# Substitutions in a nanobody designed against a Paragonimus homeobox protein

The starting design is a nanobody (VHH) modelled against a homeobox domain-containing protein from Paragonimus, where it lies across two helices and the loop between them. All structures and outcomes described here are computed predictions, not experimental measurements.

Target sequence, which may be one domain of the protein: MKRDVTTREERSECPEETQSSSSPRRRRRTAFTQSQLAYLEHSFQLQRYLSVPERADLAAQLELTEAQVKTWYQNRR

Starting nanobody: QVQLQESGGGLVQAGGSLRLSCAASGTIFRMNISGWYRQAPGKQREWVAGINSYGRTDYADFVKGRFTISRDNAKNTVFLQMNSLKPEDTAVYYCNRLELSRGTYYDPWGKGTQVTVSS

Backbone model:
Amino acid sequence: MKRDVTTREERSECPEETQSSSSPRRRRRTAFTQSQLAYLEHSFQLQRYLSVPERADLAAQLELTEAQVKTWYQNRR
Amino acid sequence: QVQLQESGGGLVQAGGSLRLSCAASGTIFRMNISGWYRQAPGKQREWVAGINSYGRTDYADFVKGRFTISRDNAKNTVFLQMNSLKPEDTAVYYCNRLELSRGTYYDPWGKGTQVTVSS
């Protein structure tokens, strides 16, 4: 079987189901994977505020948009 | 895959200093978060210090002012300078490196290095 499909489904389902049924808008974007969330949490522990370049770099590395990272940081604070 | 090798542990008198190193080899990603943890016998592992790729650092309260974490990007090595050591700092010190790239998540740990601080 295609593991990448299963991986994509797993990624989508993880944030989607546990997510945010409270809002049909679902963060307006792709839901976060467990790995993305883990990295974001550790990053926030070291640095509660990101400069614009830092946010861009983090977003690129995590394969998220800058808006997704910005919103996550705002909500986490 | 990343391998971590720790060094610099040993026996030191209270008030002394040690410098721990954590060298990373193998597949290295530009963005990572590195940290030091410690575990004394019979106690839970606790976070000591962390550093990100931008050089931002943070420390547990019980080591603040005494320990300094730093990194050498050219050598993919993270250091923990430990000054004013106390017997309560006796523990096995572990380094950890958190990496995420293209959906692949790596969270390797070093084998640990013993630090013993005598009175």

Residues are numbered sequentially along each chain, without an antibody numbering scheme. In the binder's CDR1, I33 rests on target Y39, H42 and S43, and the N32 backbone hydrogen-bonds to target Y39. Binder M31 lies against D57, L58 and Q61 of the other helix, where binder R30 forms a salt bridge with D57.

CDR2 meets target L46, Q47, E54 and D57 through N52, Y54 and R56, while framework W47 covers target Q45. CDR3 places L98, L100 and Y105 around target Y39 and its neighbors. Each variant is made from, and compared with, the best design so far, called the parent sequence.

## R56->H and E99->D

The variant carrying R56->H and E99->D shows a loss of predicted affinity. In the parent, R56 of CDR2 lies against target L46 and Q47 and hydrogen-bonds to the L46 backbone, whereas E99 of CDR3 only grazes target Y39. Both replacements are shorter, and histidine is usually uncharged. The variant cannot be placed reliably on the target, and the two effects cannot be separated. Neither substitution is kept.

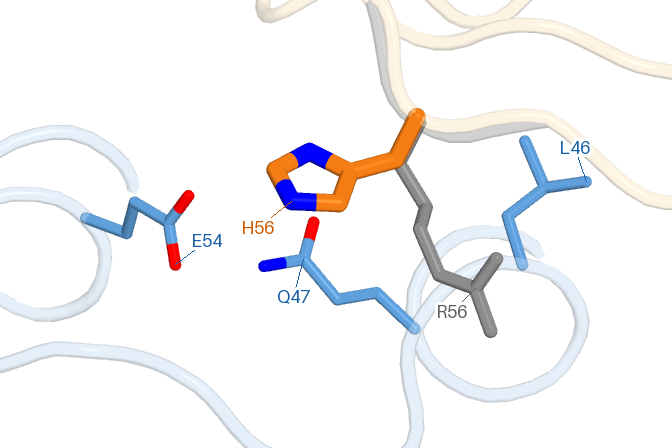
R56->H near target L46, Q47 and E54, with the variant laid onto the parent's pose, the old side chain in gray, the new one in orange and target residues in blue. In every panel, a dashed line is a polar contact in that particular model; only those that persist from model to model count as bonds in the text.

## D58->T and L98->M

For the variant with D58->T and L98->M, the predicted strength of binding shrinks. Binder D58 in CDR2 makes marginal contact with target Q45 and L46, while L98 in CDR3 rests on the target's Y39 and H42 rings. Methionine is more flexible than leucine and may fit those rings less well, but threonine could also be responsible. No dependable pose emerges, and the parent stands.

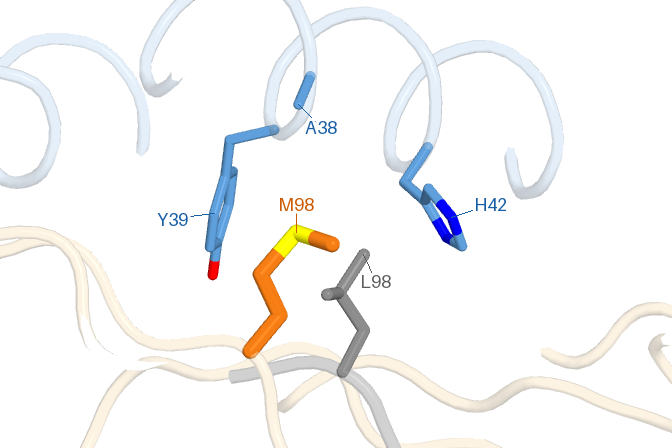
L98->M beside target A38, Y39 and H42.

## I33->V

According to the prediction, I33->V makes the binder worse at holding the target. In CDR1, I33 spans target Y39, H42 and S43 on one helical face. Valine has the same branching but one carbon fewer, so it may leave this patch underfilled, although the variant's placement is too uncertain to confirm that. I33 is retained.

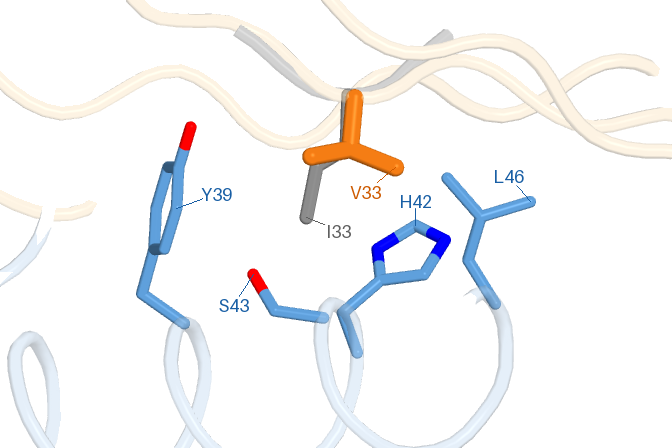
I33->V beside target Y39, H42, S43 and L46.

## R56->W

If R56->W is made, the binder is expected to bind the target about equally well. Tryptophan keeps the contact with target Q47 but gives up arginine's packing and hydrogen bond at target L46. This suggests that neither the charge nor that bond is essential when a large side chain still covers Q47. The parent keeps R56.

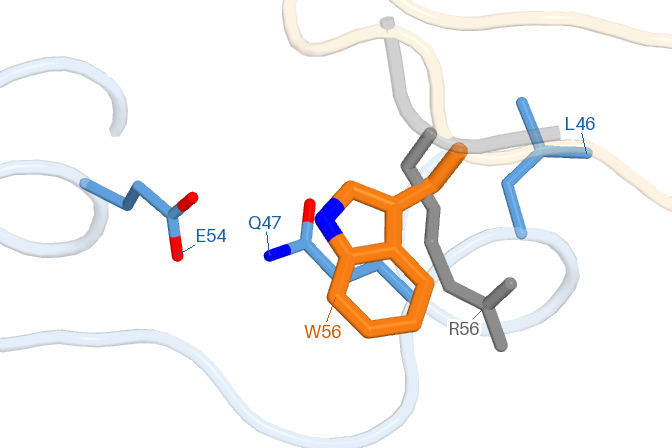
R56->W beside target L46, Q47 and E54.

## L100->I

The L100->I variant brings a large gain in predicted affinity. In CDR3, L100 contacts target S35, Q36, Y39 and L62, and its backbone hydrogen-bonds to target Q61. Isoleucine instead settles against Y39, Q61 and L62. The backbones of binder R102 and G103 now supply the bonds to Q61, and binder M31 gains contact with target Y39.

Isoleucine branches closer to the backbone, which plausibly favors a loop shape that fits the end of the target helix. This variant becomes the parent sequence.

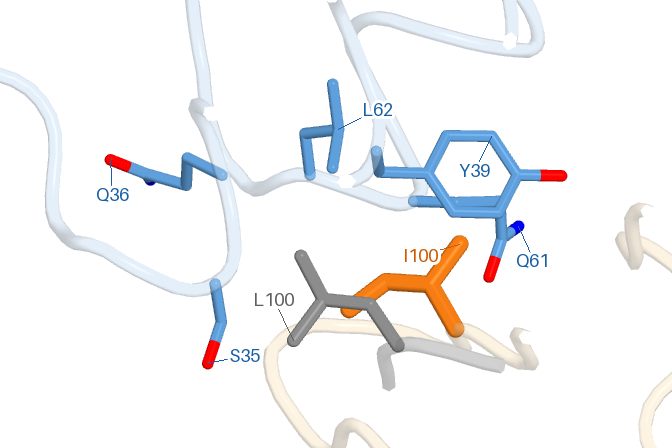
L100->I among target S35, Q36, Y39, Q61 and L62.

## D58->Y

For the D58->Y variant, the modelled strength of binding falls sharply. The binder's aspartate only brushes target Q45 and L46, and with tyrosine no reliable binding arrangement is found. A large ring may crowd this edge of the interface. The substitution is discarded.

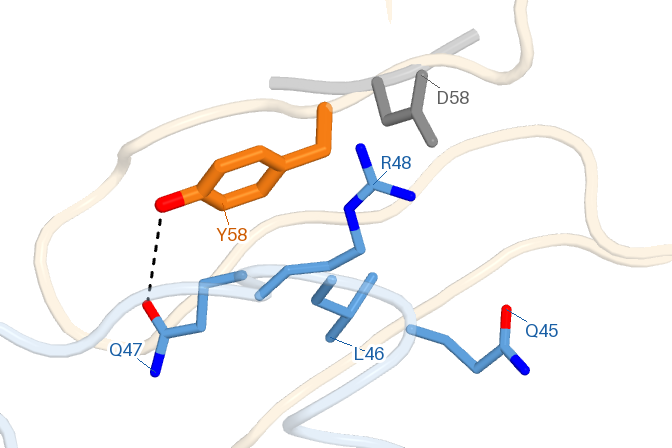
D58->Y near target Q45, L46, Q47 and R48.

## R102->G

The prediction is that R102->G makes the binder much worse at holding the target. In CDR3, R102 hydrogen-bonds to target Q61 through its backbone, whereas glycine only skims target E63. Binder G103 also loses its bond to Q61, and binder Y105 leaves target Y39. Binder I100 reaches target S35 and bonds to Q61, evidently without compensating.

Glycine has the same backbone groups, so the likely cause is a loop too flexible to keep them aligned. R102 stays.

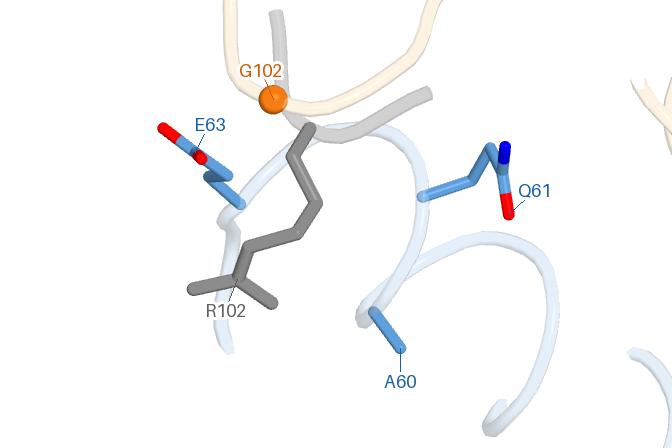
R102->G near target A60, Q61 and E63.

## Y54->M and R102->D

If Y54->M and R102->D are made together, the binder is expected to bind far more weakly. In CDR2, Y54 lies on target E54 and hydrogen-bonds to target D57, a bond methionine is poorly equipped to make. Aspartate reverses the charge at binder position 102, which holds target Q61, and may be repelled by nearby target E63. With no trustworthy pose and two changes, the cause remains open. Both are dropped.

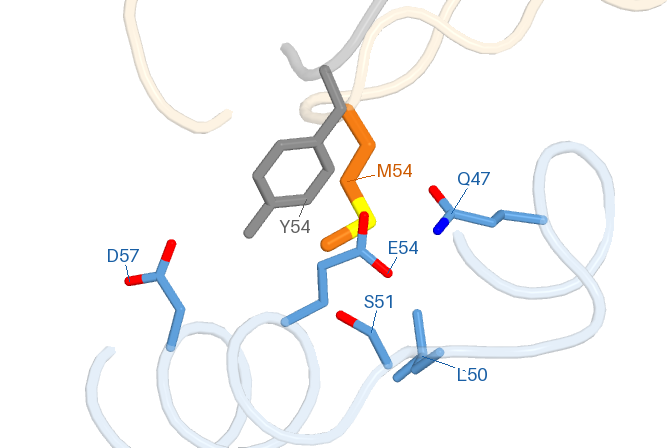
Y54->M near target Q47, L50, S51, E54 and D57, with the variant laid onto the parent's pose.

## G50->I

The G50->I variant shows a large loss of predicted affinity. G50 in CDR2 scarcely meets target L46, while isoleucine presses on both Q45 and L46. Binder N52, I100 and M31 also find new contacts. However, the salt bridge from binder R30 to target D57 breaks, and M31 loses its packing on target Y39 and D57.

The added bulk appears to push CDR1 out of place, so more local contact does not give a better fit. G50 is retained.

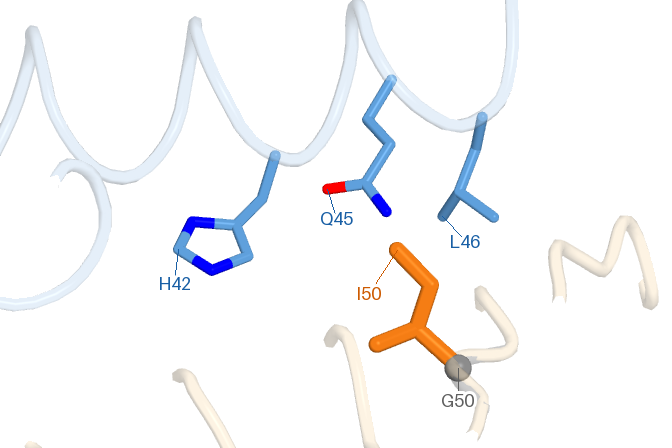
G50->I beside target H42, Q45 and L46, with the parent binder laid onto the new pose.

## D58->G

For the D58->G variant, the predicted strength of binding grows. The binder's aspartate grazes target Q45 and L46, and glycine keeps only a faint contact with L46. No new interaction explains the gain. Together with the tyrosine result, it suggests that a side chain here is an obstacle, although removing the charge may also help. G58 is carried forward in the new parent.

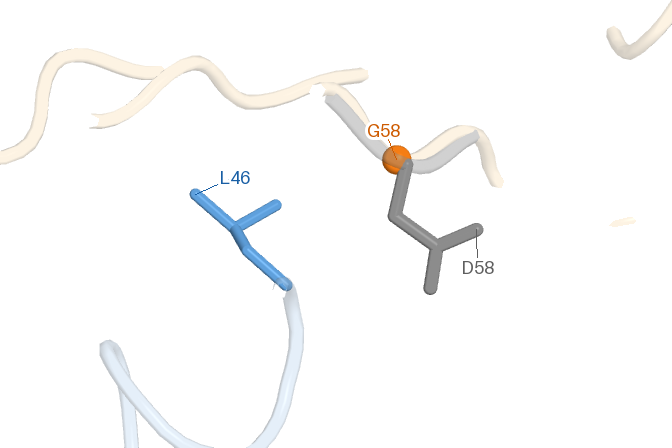
D58->G near target L46, with the parent binder laid onto the new pose.

## R102->G in the G58 background

According to the prediction, R102->G leaves this parent much worse at holding the target too. Here the R102 backbone hydrogen-bonds to target R8 as well as Q61, and glycine again retains only a slight contact with target E63. Binder R30 loses its salt bridge, and M31 slips off target Y39 and D57, despite new contacts from binder M31, N52 and Y54. The repeated loss supports a role for position 102 in shaping CDR3, and R102 is kept.

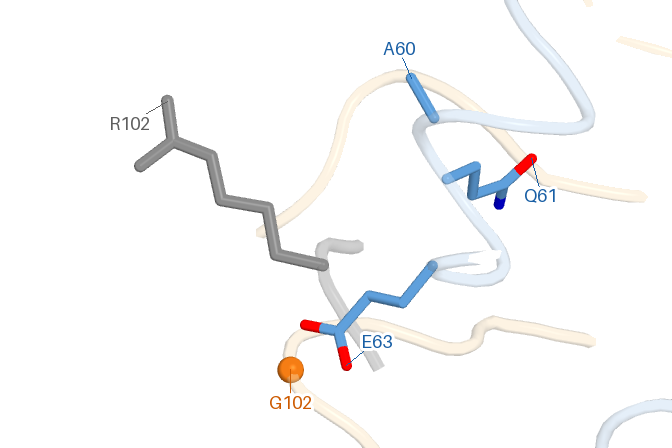
R102->G in the G58 background, near target A60, Q61 and E63.

## Y106->E

If Y106->E is made, the binder is expected to bind the target much less well. In CDR3, Y106 rests on V5 in the target's N-terminal loop, while glutamate makes no lasting target contact. A carboxylate is a poor partner for valine and may be repelled by the adjacent target D4. One peripheral contact seems too little to explain so large a loss, so the ring may also support CDR3 itself. Y106 remains.

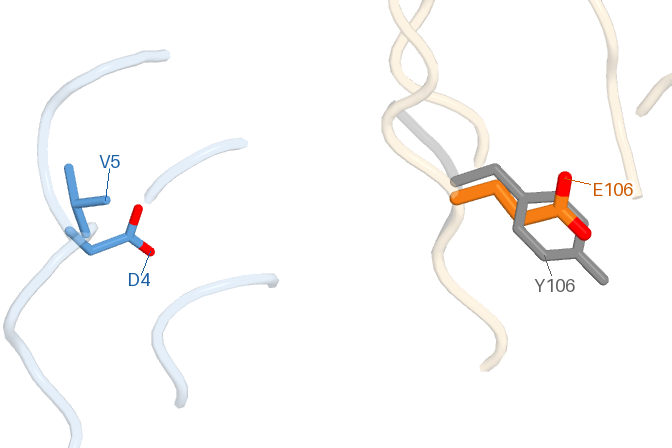
Y106->E near target D4 and V5.

## R30->H

The R30->H variant gives a loss of predicted affinity. Arginine reaches from CDR1 to form a salt bridge with target D57, whereas histidine merely brushes target Q61. Being shorter and mostly neutral, histidine probably lacks both the reach and the charge for this pairing. The parent is unchanged.

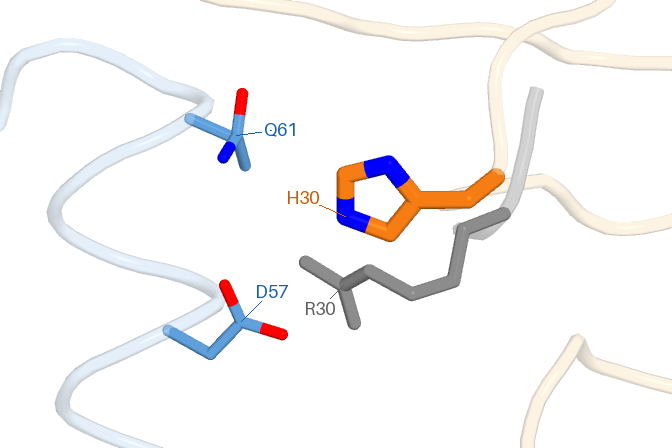
R30->H near target D57 and Q61.

## G103->S and T104->E

For the variant with G103->S and T104->E, the computed strength of binding drops steeply. In CDR3, G103 makes a main-chain hydrogen bond with the backbone of target Q61, but serine only grazes target E63. Neighboring binder R102 also loses a bond to Q61. Neither threonine nor glutamate at binder position 104 contacts the target steadily.

The turn may need a backbone geometry that glycine adopts most easily, though the added negative charge could also be at fault. Neither substitution is kept.

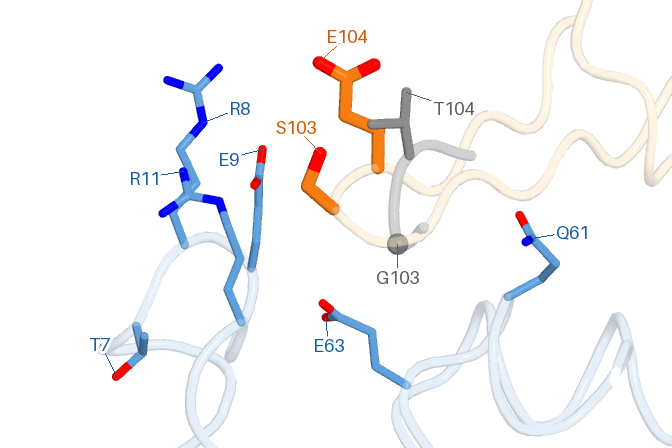
G103->S and T104->E near target T7, R8, E9, R11, Q61 and E63.

## Y54->N and I100->V

According to the prediction, Y54->N and I100->V together make the binder better at holding the target. In CDR2, asparagine keeps tyrosine's packing on target E54 and trades the hydrogen bond to D57 for bonds to target Q47 and E54. Its small amide, both donor and acceptor, suits this polar patch.

In CDR3, valine preserves isoleucine's branching and its contacts with target Y39, Q61 and L62. Binder Y105 gains packing on target Q36 and L62, while framework Y37 loses a hydrogen bond to target H42. Neither substitution can be credited alone, and both enter the parent sequence.

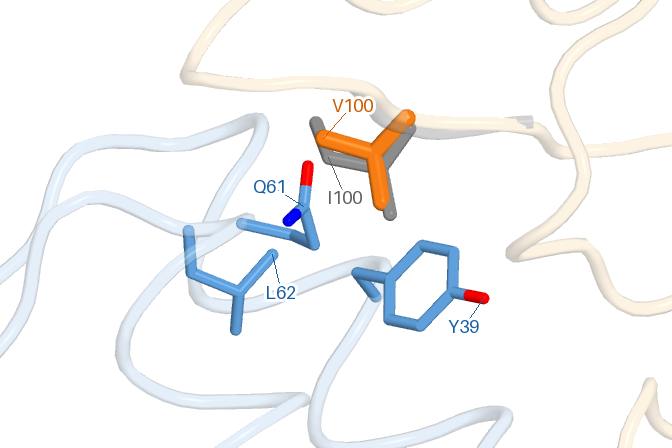
I100->V among target Y39, Q61 and L62.

## Y105->Q

If Y105->Q is made, the binder is predicted to bind the target far worse. The CDR3 tyrosine covers target S35, Q36, Y39 and L62, bridging both helices. Glutamine instead rests on and hydrogen-bonds to target H42, and the binder shifts position.

New contacts appear, including a salt bridge from binder R56 to target E54, but binder R30 loses its salt bridge and N54 loses its hydrogen bonds. The broad ring appears to hold the binder in register, and Y105 is retained.

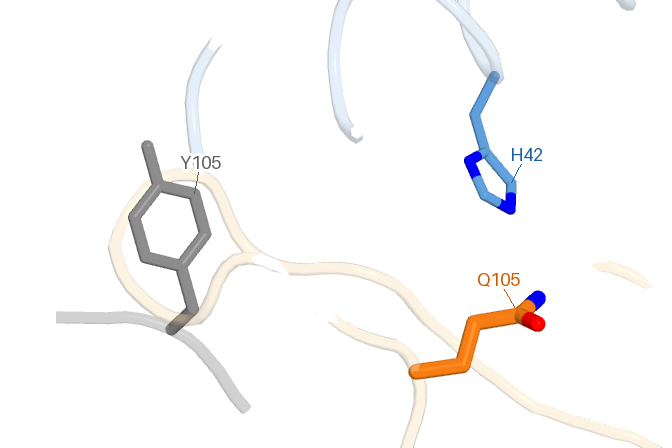
Y105->Q beside target H42, with the parent binder laid onto the new pose.

## R56->S

The R56->S variant shows a large loss of predicted affinity. In this parent, R56 lies against target Q47. Serine keeps that contact and adds a hydrogen bond, yet binder N54 loses its bond to target E54 and binder Y105 leaves target Y39. Since tryptophan is tolerated in the starting design, size may matter more here than charge, perhaps by supporting the neighboring contacts. R56 stays.

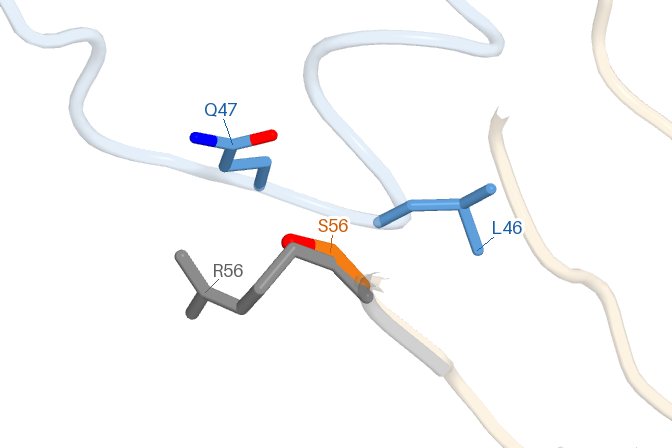
R56->S beside target L46 and Q47.

## S101->K

For the S101->K variant, the predicted strength of binding remains about the same. Both serine and lysine at this CDR3 position only graze target Q61, suggesting that the side chain is largely exposed to solvent. Binder Y106 loses its contact with target V5 at no evident cost, so that contact alone probably does not account for the Y106->E result. The parent keeps S101.

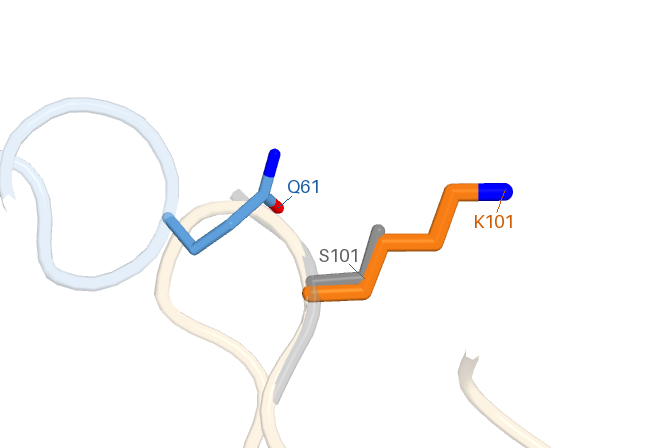
S101->K near target Q61.

## The final design

The best design carries Y54->N, D58->G and L100->V, the last reached by way of isoleucine. Its predicted binding is far stronger than that of the starting design, and its interface is modelled with confidence.

Final nanobody: QVQLQESGGGLVQAGGSLRLSCAASGTIFRMNISGWYRQAPGKQREWVAGINSNGRTGYADFVKGRFTISRDNAKNTVFLQMNSLKPEDTAVYYCNRLEVSRGTYYDPWGKGTQVTVSS

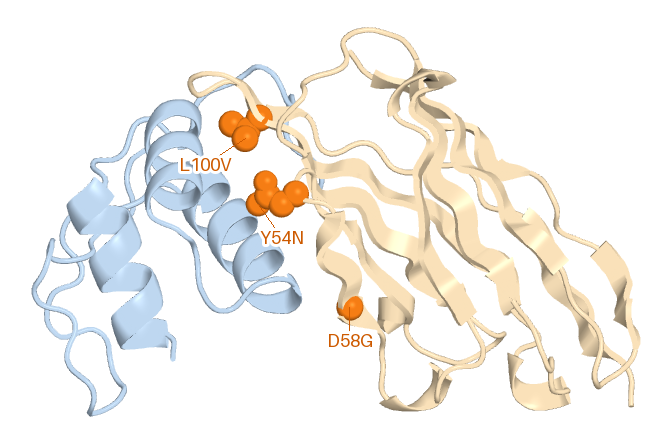
The final complex, with the target in pale blue, the binder in pale orange and the side chains that differ from the start as orange spheres.

## What the target wants from a binder

The predictions favor close hydrophobic packing around target Y39, H42 and L62. Binder M31, I33 and L98 supply it, together with an aromatic ring at 105 and a residue branched near the backbone, isoleucine or valine, at 100. Target Q61 is best met by main-chain hydrogen bonds from a CDR3 turn containing R102 and G103, with tyrosine retained nearby at 106.

On the polar side, the predictions favor a long, positive side chain at binder position 30 for target D57, and a large one at 56 against target Q47. Asparagine at 54 pairs with target Q47 and E54, although its benefit is seen only alongside V100. Glycine is preferred at binder positions 50 and 58, facing target L46, while position 101 tolerates lysine.

The changes to avoid are added bulk at binder positions 50 or 58, shortening of I33, histidine at 30, serine at 56, glycine at 102, and loss of the ring at 105 or 106. In these models, a new local contact is seldom worth disturbing the binder's fit across both helices.